Our target is a DUF192 domain-containing protein from candidate phyla bacteria.

Here is its sequence: MATALAFWGHTFIPATPAVDIGRVHIPVEIARDDASLQKGLSGRVSLDPEKGMLFVFPKPDIYPFWMPDMYFPIDIIWINSGYVVDITADVPNDFDPHNPKFYAPKTPVQYVLEVNAGFARTQNINIGDKAVLRI

And here is the starting nanobody, numbered sequentially along the chain: QVQLVESGGGLVQAGDSLRLSCAASGLTVSTYNMGWFRQAPGREREFVASINPIDITKYGTDSVKGRFAISRDNAKNTMYLQMNSLKPEDTAVYYCAAGDIFSGVDDYKYWGQGTQVTVSS

A model of the two together, with the target as the first chain:
């Protein structure tokens, strides 16, 4: 079932937002405003095995990510200029608020894709892969 | 209630050093983007330096970079600005600011009241 959305006075039924990494098609939810960027996947019981969350920042930077209130482990796929530039695999959901751990890319990124842990390995996603954003 | 309180300003001579402090309550400096801004009379507020939770620092201009150093002490919940080789052009009110870790320079939510730094020739 497609959801109708209106953009700048237009009504259409868009394809679900997605990130294509090589031949892998990944439907995503978009985190773009301050509230959704801070919330991310926190509080969710699970994430569908094929889906992810794409964080969209206004400019490339080294954004520290952390795991408060996370119930499952993730892979973090760091994307800039149409390419996967870094991967932080198997990030555990063992957040300690008294000693928070942060995860960050080695170079600036504008887009960050969170998926279930092991997804990058299972789908053979690697640094240098082309990433096409359909958002 | 979030409070940011600056201290350590004053009147100094050109070439001197000062260390500004920003004591925070109601937030944890280790999980926020922390920044220093300054405003001289008749000028717009300008970015001086920032530090994020993973200790990545940024500086506003080349003249500040190399003379000023931002740091924090998580145990004291306090951020610092070490200012060396001060010049009359550094004269301003210095403000401590805090924003969520994904906030840009223009999105700092919390601000202190400022501390005056005056550098005489």
């Amino acid at each position: 079932m497609a959801t109708a959305l209106a953009f700048w006075g237009h009504t259409f039924i868009p394809a679900t937002p997605a990130v294509d990494i090589g031949r892998v098609h990944i439907p995503v939810e978009i985190a773009r405003d301050d509230a959704s960027l801070q919330k991310g996947l926190s509080g969710r019981v699970s994430l569908d095995p094929e889906k992810g969350m794409l964080f969209v920042f206004p400019k490339p930077d080294i954004y520290p990510f952390w795991m408060p209130d996370m119930y499952f482990p993730i892979d973090i796929i760091w994307i800039n200029s149409g390419y996967v530039v870094d991967i932080t695999a198997d990030v555990p959901n063992d957040f300690d608020p008294h000693n928070p751990k942060f995860y960050a890319p080695k170079t600036p990124v504008q887009y960050v894709l969170e998926v279930n842990a092991g997804f990058a390995r299972t789908q053979n996603i690697n640094i240098g892969d082309k990433a096409v954003l359909r958002i | 209630q979030v409070q940011l309180v600056e201290s350590g300003g004053g009147l100094v001579q050109a070439g001197d050093s000062l260390r500004l402090s920003c004591a925070a309550s109601g937030l944890t400096v280790s999980t926020y983007n922390m920044g220093w801004f300054r405003q001289a009379p008749g000028r717009e507020r300008e970015f001086v330096a920032s530090i994020n939770p993973i200790d990545i620092t940024k500086y506003g201009t080349d003249s500040v970079k190399g003379r000023f150093a931002i740091s924090r002490d998580n145990a004291k919940n306090t951020m610092y600005l070490q200012m060396n080789s001060l010049k009359p052009e550094d004269t301003a009110v210095y403000y401590c600011a805090a924003g969520d870790i994904f906030s840009g320079v223009d999105d700092y939510k919390y601000w202190g009241q400022g501390t005056q730094v005056t550098v005489s020739s």

Every structure and effect we discuss is a computational prediction, and none has been confirmed by experiment.

We begin with I54S, and its predicted affinity is far lower than that of the parent, our best design so far. The binder's Ile54, in CDR2, rests against the target's Pro64 and Phe102. With serine there, the model cannot place the nanobody reliably. A small polar side chain is presumably a poor partner for those two nonpolar rings.

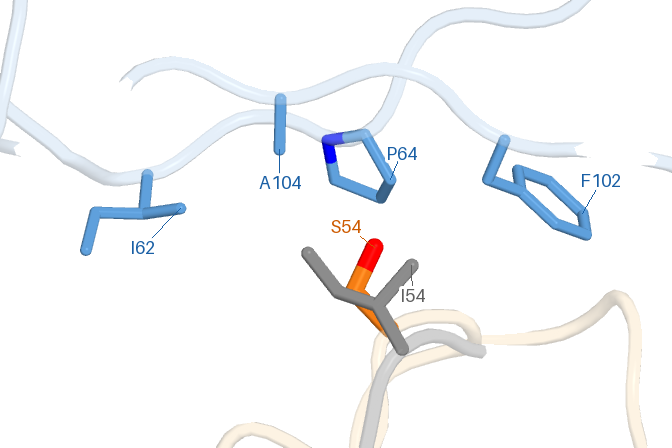
I54S is overlaid on the parent's pose, with the old side chain gray, the new one orange, and the target's Ile62, Pro64, Phe102 and Ala104 blue. These views use one predicted model apiece and draw its polar contacts as dashes; some don't hold up in repeat predictions, and the text doesn't count them.

With I101K and F102I in place in CDR3, predicted binding is much weaker than the parent's. The binder's Ile101 lies against the target's Pro64 and Trp66, while the binder's Phe102 nestles among the target's Leu37, Phe57, Tyr63 and Phe65. The variant has no dependable binding mode, and since both residues change together, we cannot say which is responsible.

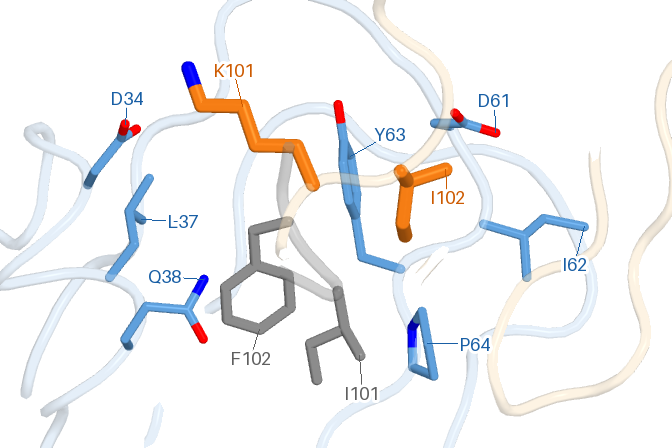
I101K and F102I are laid onto the parent's pose, near the target's Leu37, Gln38, Tyr63 and Pro64.

Should we adopt T31R and N52T, the target is expected to be held far more weakly. The binder's Thr31, in CDR1, meets the target's Trp66 and Phe102, and its Asn52, in CDR2, only grazes the target's Ile62 and Pro64. Again the placement becomes uncertain. Arginine may be too bulky against those aromatic rings, but this round doesn't separate the two changes.

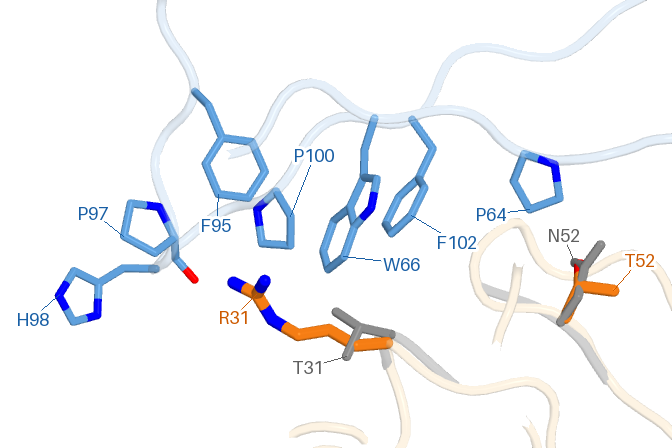
T31R and N52T are superimposed on the parent's pose, with the target's Pro64, Trp66, Pro100 and Phe102.

Variant I54V has a higher predicted affinity than the parent. Valine keeps the contact with the target's Pro64 and, in this model, trades the target's Phe102 for Ala104. Next door, the binder's Asn52 gains a hydrogen bond to the backbone of the target's Ile62, and the binder's Pro53 settles against Pro64. Unlike serine, valine stays hydrophobic, and being one carbon shorter than isoleucine may let the loop sit closer. This becomes the parent.

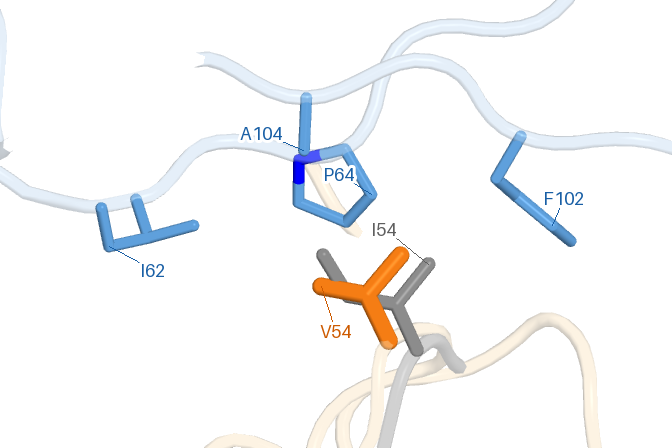
I54V is shown beside the target's Ile62, Pro64, Phe102 and Ala104.

With F102L added, modelled binding is stronger than for the parent. In that parent, the binder's Phe102 reaches the target's Leu37, Gln38, Phe57 and Phe65. Leucine keeps only Phe57 and Phe65, while the binder's Ile101 picks up the target's own Phe102. The contacts don't fully explain the gain, but this patch appears to accept an aliphatic side chain as well as a ring. We carry Leu102 forward alongside Val54.

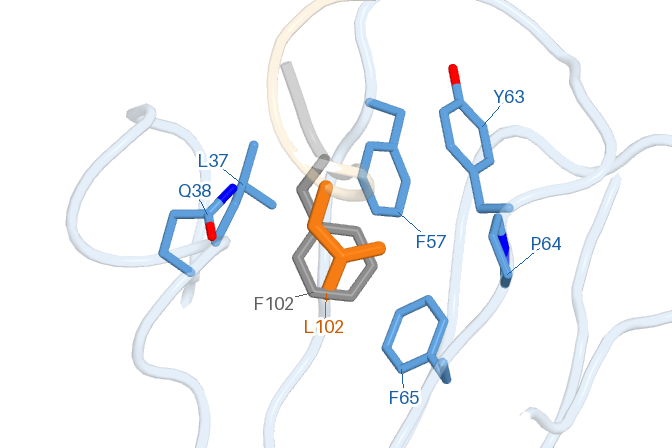
F102L is shown among the target's Leu37, Gln38, Phe57, Tyr63 and Phe65.

If we make S103Y, the predicted hold on the target is much weaker. The binder's Ser103, in CDR3, just brushes the target's Asp34 and Gln38. Tyrosine makes only a glancing contact with the target's Tyr63, although the binder's Leu102 now reaches Gln38. So the large ring finds little to lie against, but the contacts leave the size of the drop unexplained. We keep serine.

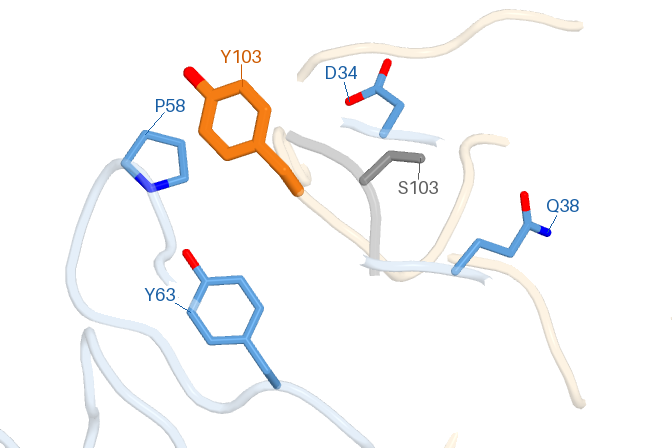
S103Y is shown with the target's Asp34, Gln38, Pro58 and Tyr63.

Variant D100S comes out lower in predicted affinity than the parent. The binder's Asp100, in CDR3, leans on Gln38 in a target helix, and serine hardly reaches it. The likely cost is the loss of that snug contact between two polar side chains, and aspartate stays.

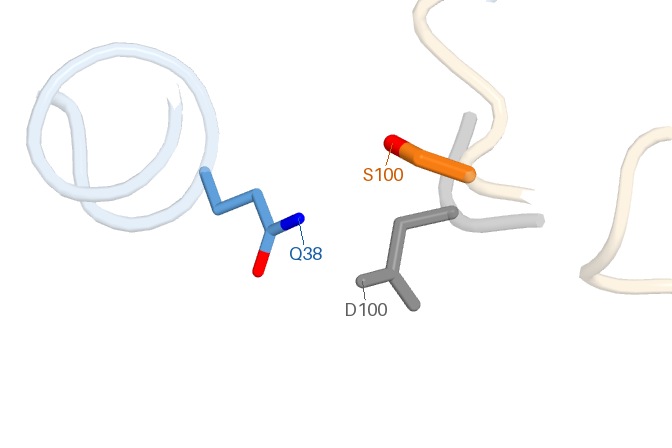
D100S is shown next to the target's Gln38.

With S30E and N52T together, computed binding is far weaker than the parent's. In CDR1, the binder's Ser30 skims the target's Phe102, whereas glutamate lies against the target's Pro100. In CDR2, Thr52 loses the hydrogen bond that Asn52 makes to the target's Ile62 backbone, and the binder's Pro53 comes away from the target's Pro64. Those CDR2 losses are a plausible cause, although N52T is not tested alone.

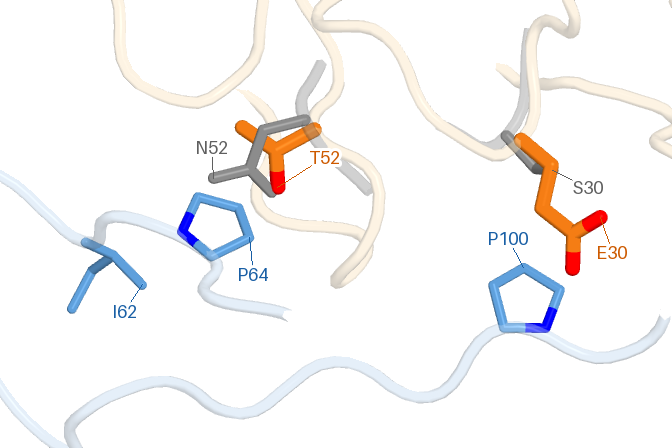
S30E and N52T are shown with the target's Ile62, Pro64 and Pro100.

Should K58G be adopted, we expect a far weaker hold on the target. The binder's Lys58, in CDR2, forms a salt bridge with the target's Asp61. Glycine has no side chain to offer, and the model no longer settles on a trustworthy complex. That suggests the charge pair helps anchor the nanobody, though glycine may also loosen the backbone.

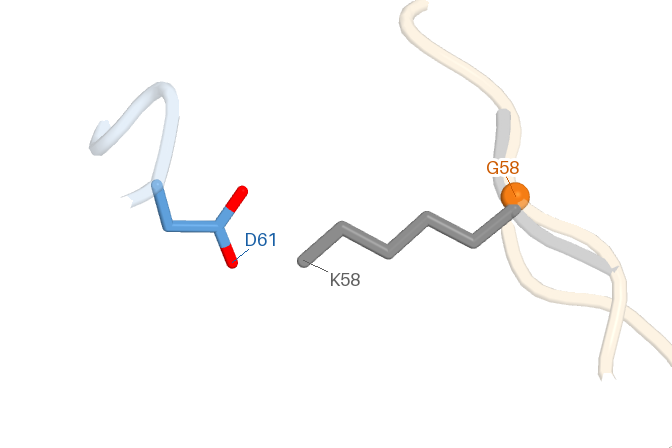
K58G is overlaid on the parent's pose beside the target's Asp61.

The variant carrying P53R and L102I has a much lower predicted affinity than the parent. The binder's Pro53 sits against the target's Pro64 and Phe102, and its Leu102 against the target's Phe57 and Phe65. No convincing arrangement emerges for the variant. Arginine replaces a compact ring with a long charged chain, and isoleucine branches closer to the backbone than leucine, so either could spoil the fit.

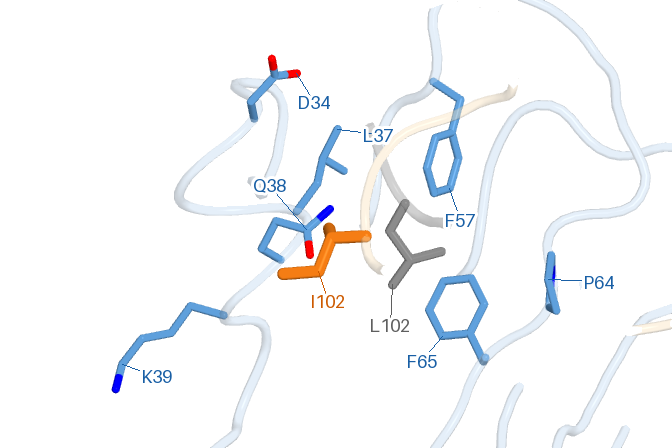
L102I is laid onto the parent's pose, near the target's Leu37, Gln38, Phe57 and Phe65.

With T31I and K58V in place, predicted binding falls far below the parent's. The binder's Thr31 touches the target's Trp66, Pro100 and Phe102, and its Lys58 pairs with the target's Asp61. The variant cannot be positioned with confidence. Valine cannot make the salt bridge, which may be enough given what glycine does there, so we learn little about isoleucine at 31.

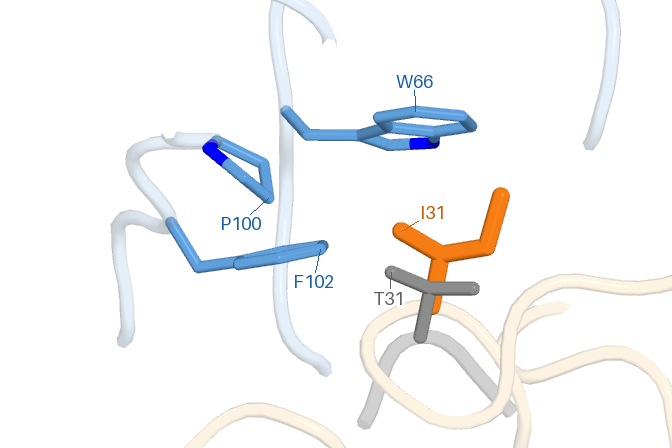
T31I is shown with the target's Trp66, Pro100 and Phe102.

If we adopt I101R and L102F, the target is predicted to be held more tightly. The binder's Ile101 offers only nonpolar contact, with the target's Pro64, Trp66 and Phe102. Arginine still lies along Pro64 and Trp66, and it adds hydrogen bonds to the target's Gln38 and to the backbone of Pro64. The binder's restored Phe102 extends leucine's contacts, the target's Phe57 and Phe65, to include Leu37 and Tyr63.

Elsewhere, the binder's Asp100 gains a hydrogen bond to Gln38, and its Asp107 is no longer close to the like charge of the target's Asp34. Arginine's long stem and polar tip seem well matched to this mixed surface, but the gain belongs to the pair. This is our new parent, with Val54, Arg101 and Phe102.

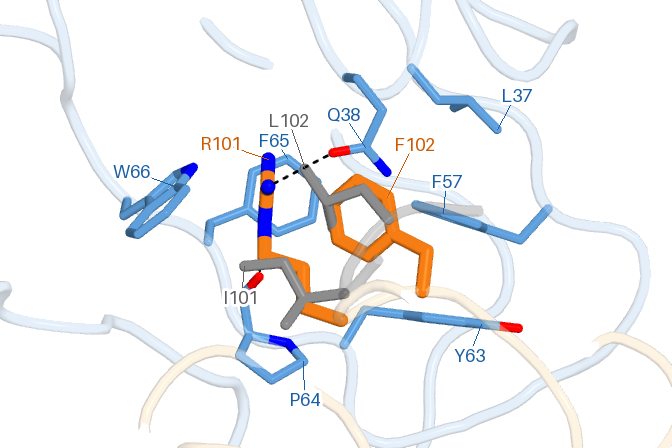
I101R and L102F are shown with the target's Leu37, Gln38, Phe57, Tyr63, Pro64, Phe65 and Trp66.

Variant S30T with D100E has a far lower computed affinity than the parent. At binder position 30, threonine grazes the target's Phe102 just as serine does. At 100, glutamate keeps aspartate's charge but loses the hydrogen bond and close contact with the target's Gln38. Recalling D100S, we can suspect that aspartate's exact reach matters, without ruling out an effect of S30T.

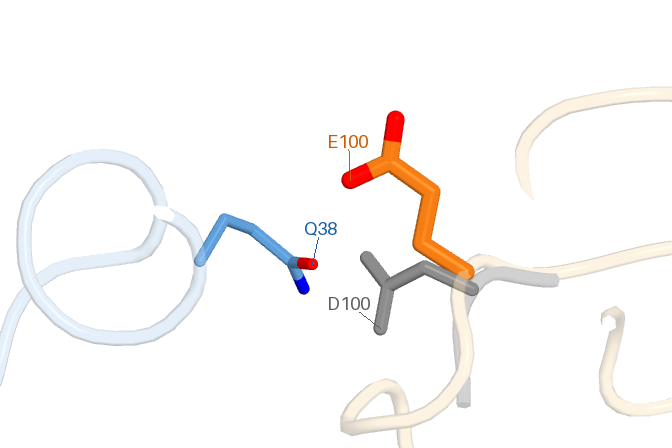
D100E is shown beside the target's Gln38.

With R101S and F102V, modelled binding is much weaker than for the parent, and the binding mode is unresolved. Serine is too short to reproduce the binder's Arg101 contacts with the target's Gln38, Pro64 and Trp66. Valine offers far less surface than phenylalanine to the target's Leu37, Phe57, Tyr63 and Phe65. Shrinking both probably leaves CDR3 with too little to grip.

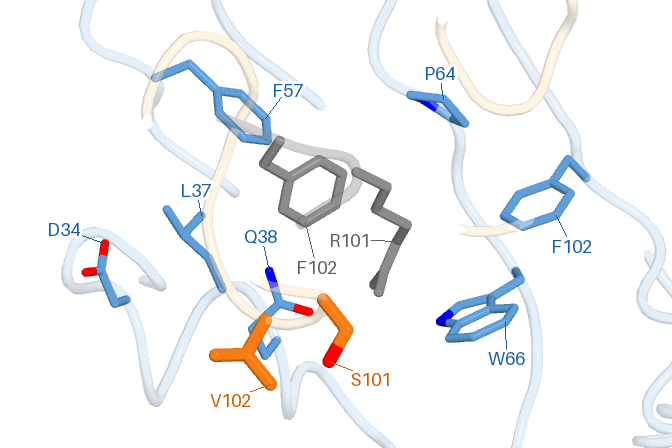
R101S and F102V are superimposed on the parent's pose, with the target's Leu37, Gln38, Phe57, Pro64 and Trp66.

Should we make R101A alone, the expected hold on the target is far weaker. Now the binder keeps its Phe102, yet there is still no reliable placement. Alanine cannot make arginine's side-chain hydrogen bonds and has little surface for the target's Pro64 and Trp66. Since isoleucine serves here in earlier parents, the loss probably reflects missing bulk as well as missing hydrogen bonds.

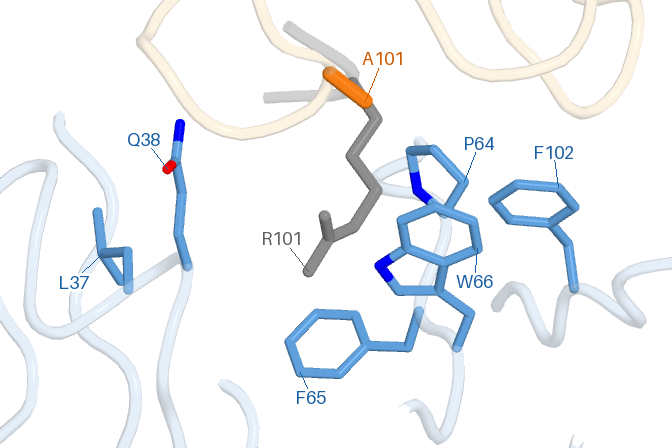
R101A is shown with the target's Gln38, Pro64, Phe65 and Trp66.

Variant K58R is much lower in predicted affinity than the parent. Like lysine, arginine forms a salt bridge with the target's Asp61, and the binder's Phe102 even gains a contact with the target's Pro64. The contacts don't account for this drop. We can say only that a positive charge at 58 does not seem sufficient by itself.

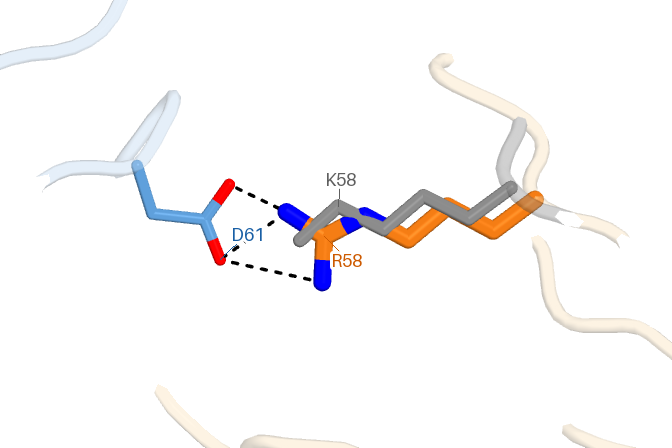
K58R is shown next to the target's Asp61.

With P53E in place, predicted binding is far weaker than the parent's, and the model finds no secure position for the nanobody. The binder's Pro53 fits against the target's Pro64 and Phe102. Glutamate would bring a charge to that nonpolar spot and remove proline's restraint on CDR2. The same reasoning could apply to arginine in the earlier paired change.

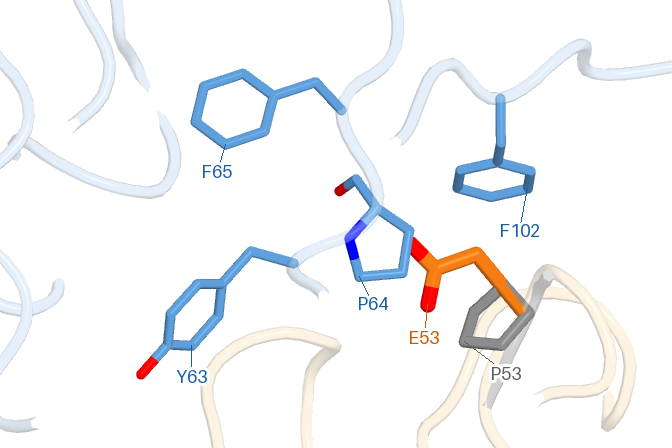
P53E is overlaid on the parent's pose, near the target's Tyr63, Pro64, Phe65 and Phe102.

That leaves the design from the I101R and L102F round as the best overall. It differs from the start only by I54V and I101R, its predicted binding is far stronger, and its interface is modelled with confidence.

Here is its sequence: QVQLVESGGGLVQAGDSLRLSCAASGLTVSTYNMGWFRQAPGREREFVASINPVDITKYGTDSVKGRFAISRDNAKNTMYLQMNSLKPEDTAVYYCAAGDRFSGVDDYKYWGQGTQVTVSS

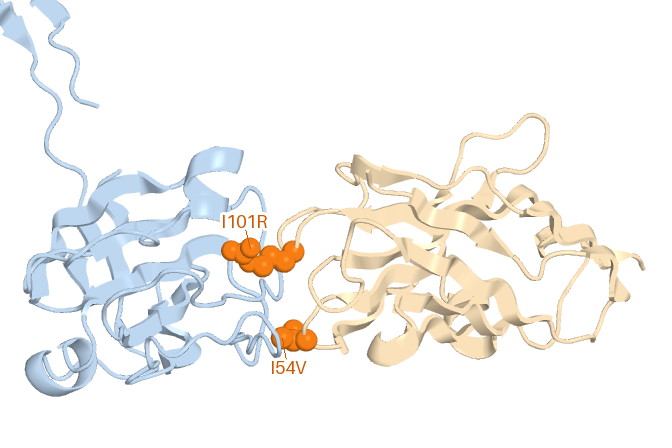
The whole final complex is shown with the target pale blue, the binder pale orange, and the side chains that differ from the start as orange spheres.

So what does this target want from a binder? Along the target loop from Asp61 to Trp66, the predictions favor compact nonpolar residues in CDR2, with Pro53 and Val54 against the target's Pro64 and Phe102. Around them, the binder's Asn52 bonds to the target's Ile62 backbone, Ile56 covers that residue, and Lys58 pairs with Asp61. From CDR1, Thr31 rests on the target's Trp66 and Phe102.

In CDR3, the predictions favor Asp100 facing the target's Gln38, and a substantial side chain at 101. The best design has arginine there, combining packing with hydrogen bonds. Binder position 102 calls for a large hydrophobic residue against the target's Phe57 and Phe65, leucine alongside Ile101 or phenylalanine alongside Arg101.

The predictions argue against serine at binder position 54, glutamate at 53, tyrosine at 103, trimming 100 or 101, and replacing Lys58, even with arginine. Isoleucine or valine at 102, threonine at 52, glutamate at 100 and the changes at 30 and 31 appear only in unfavorable pairs, so the case against each of them is less certain.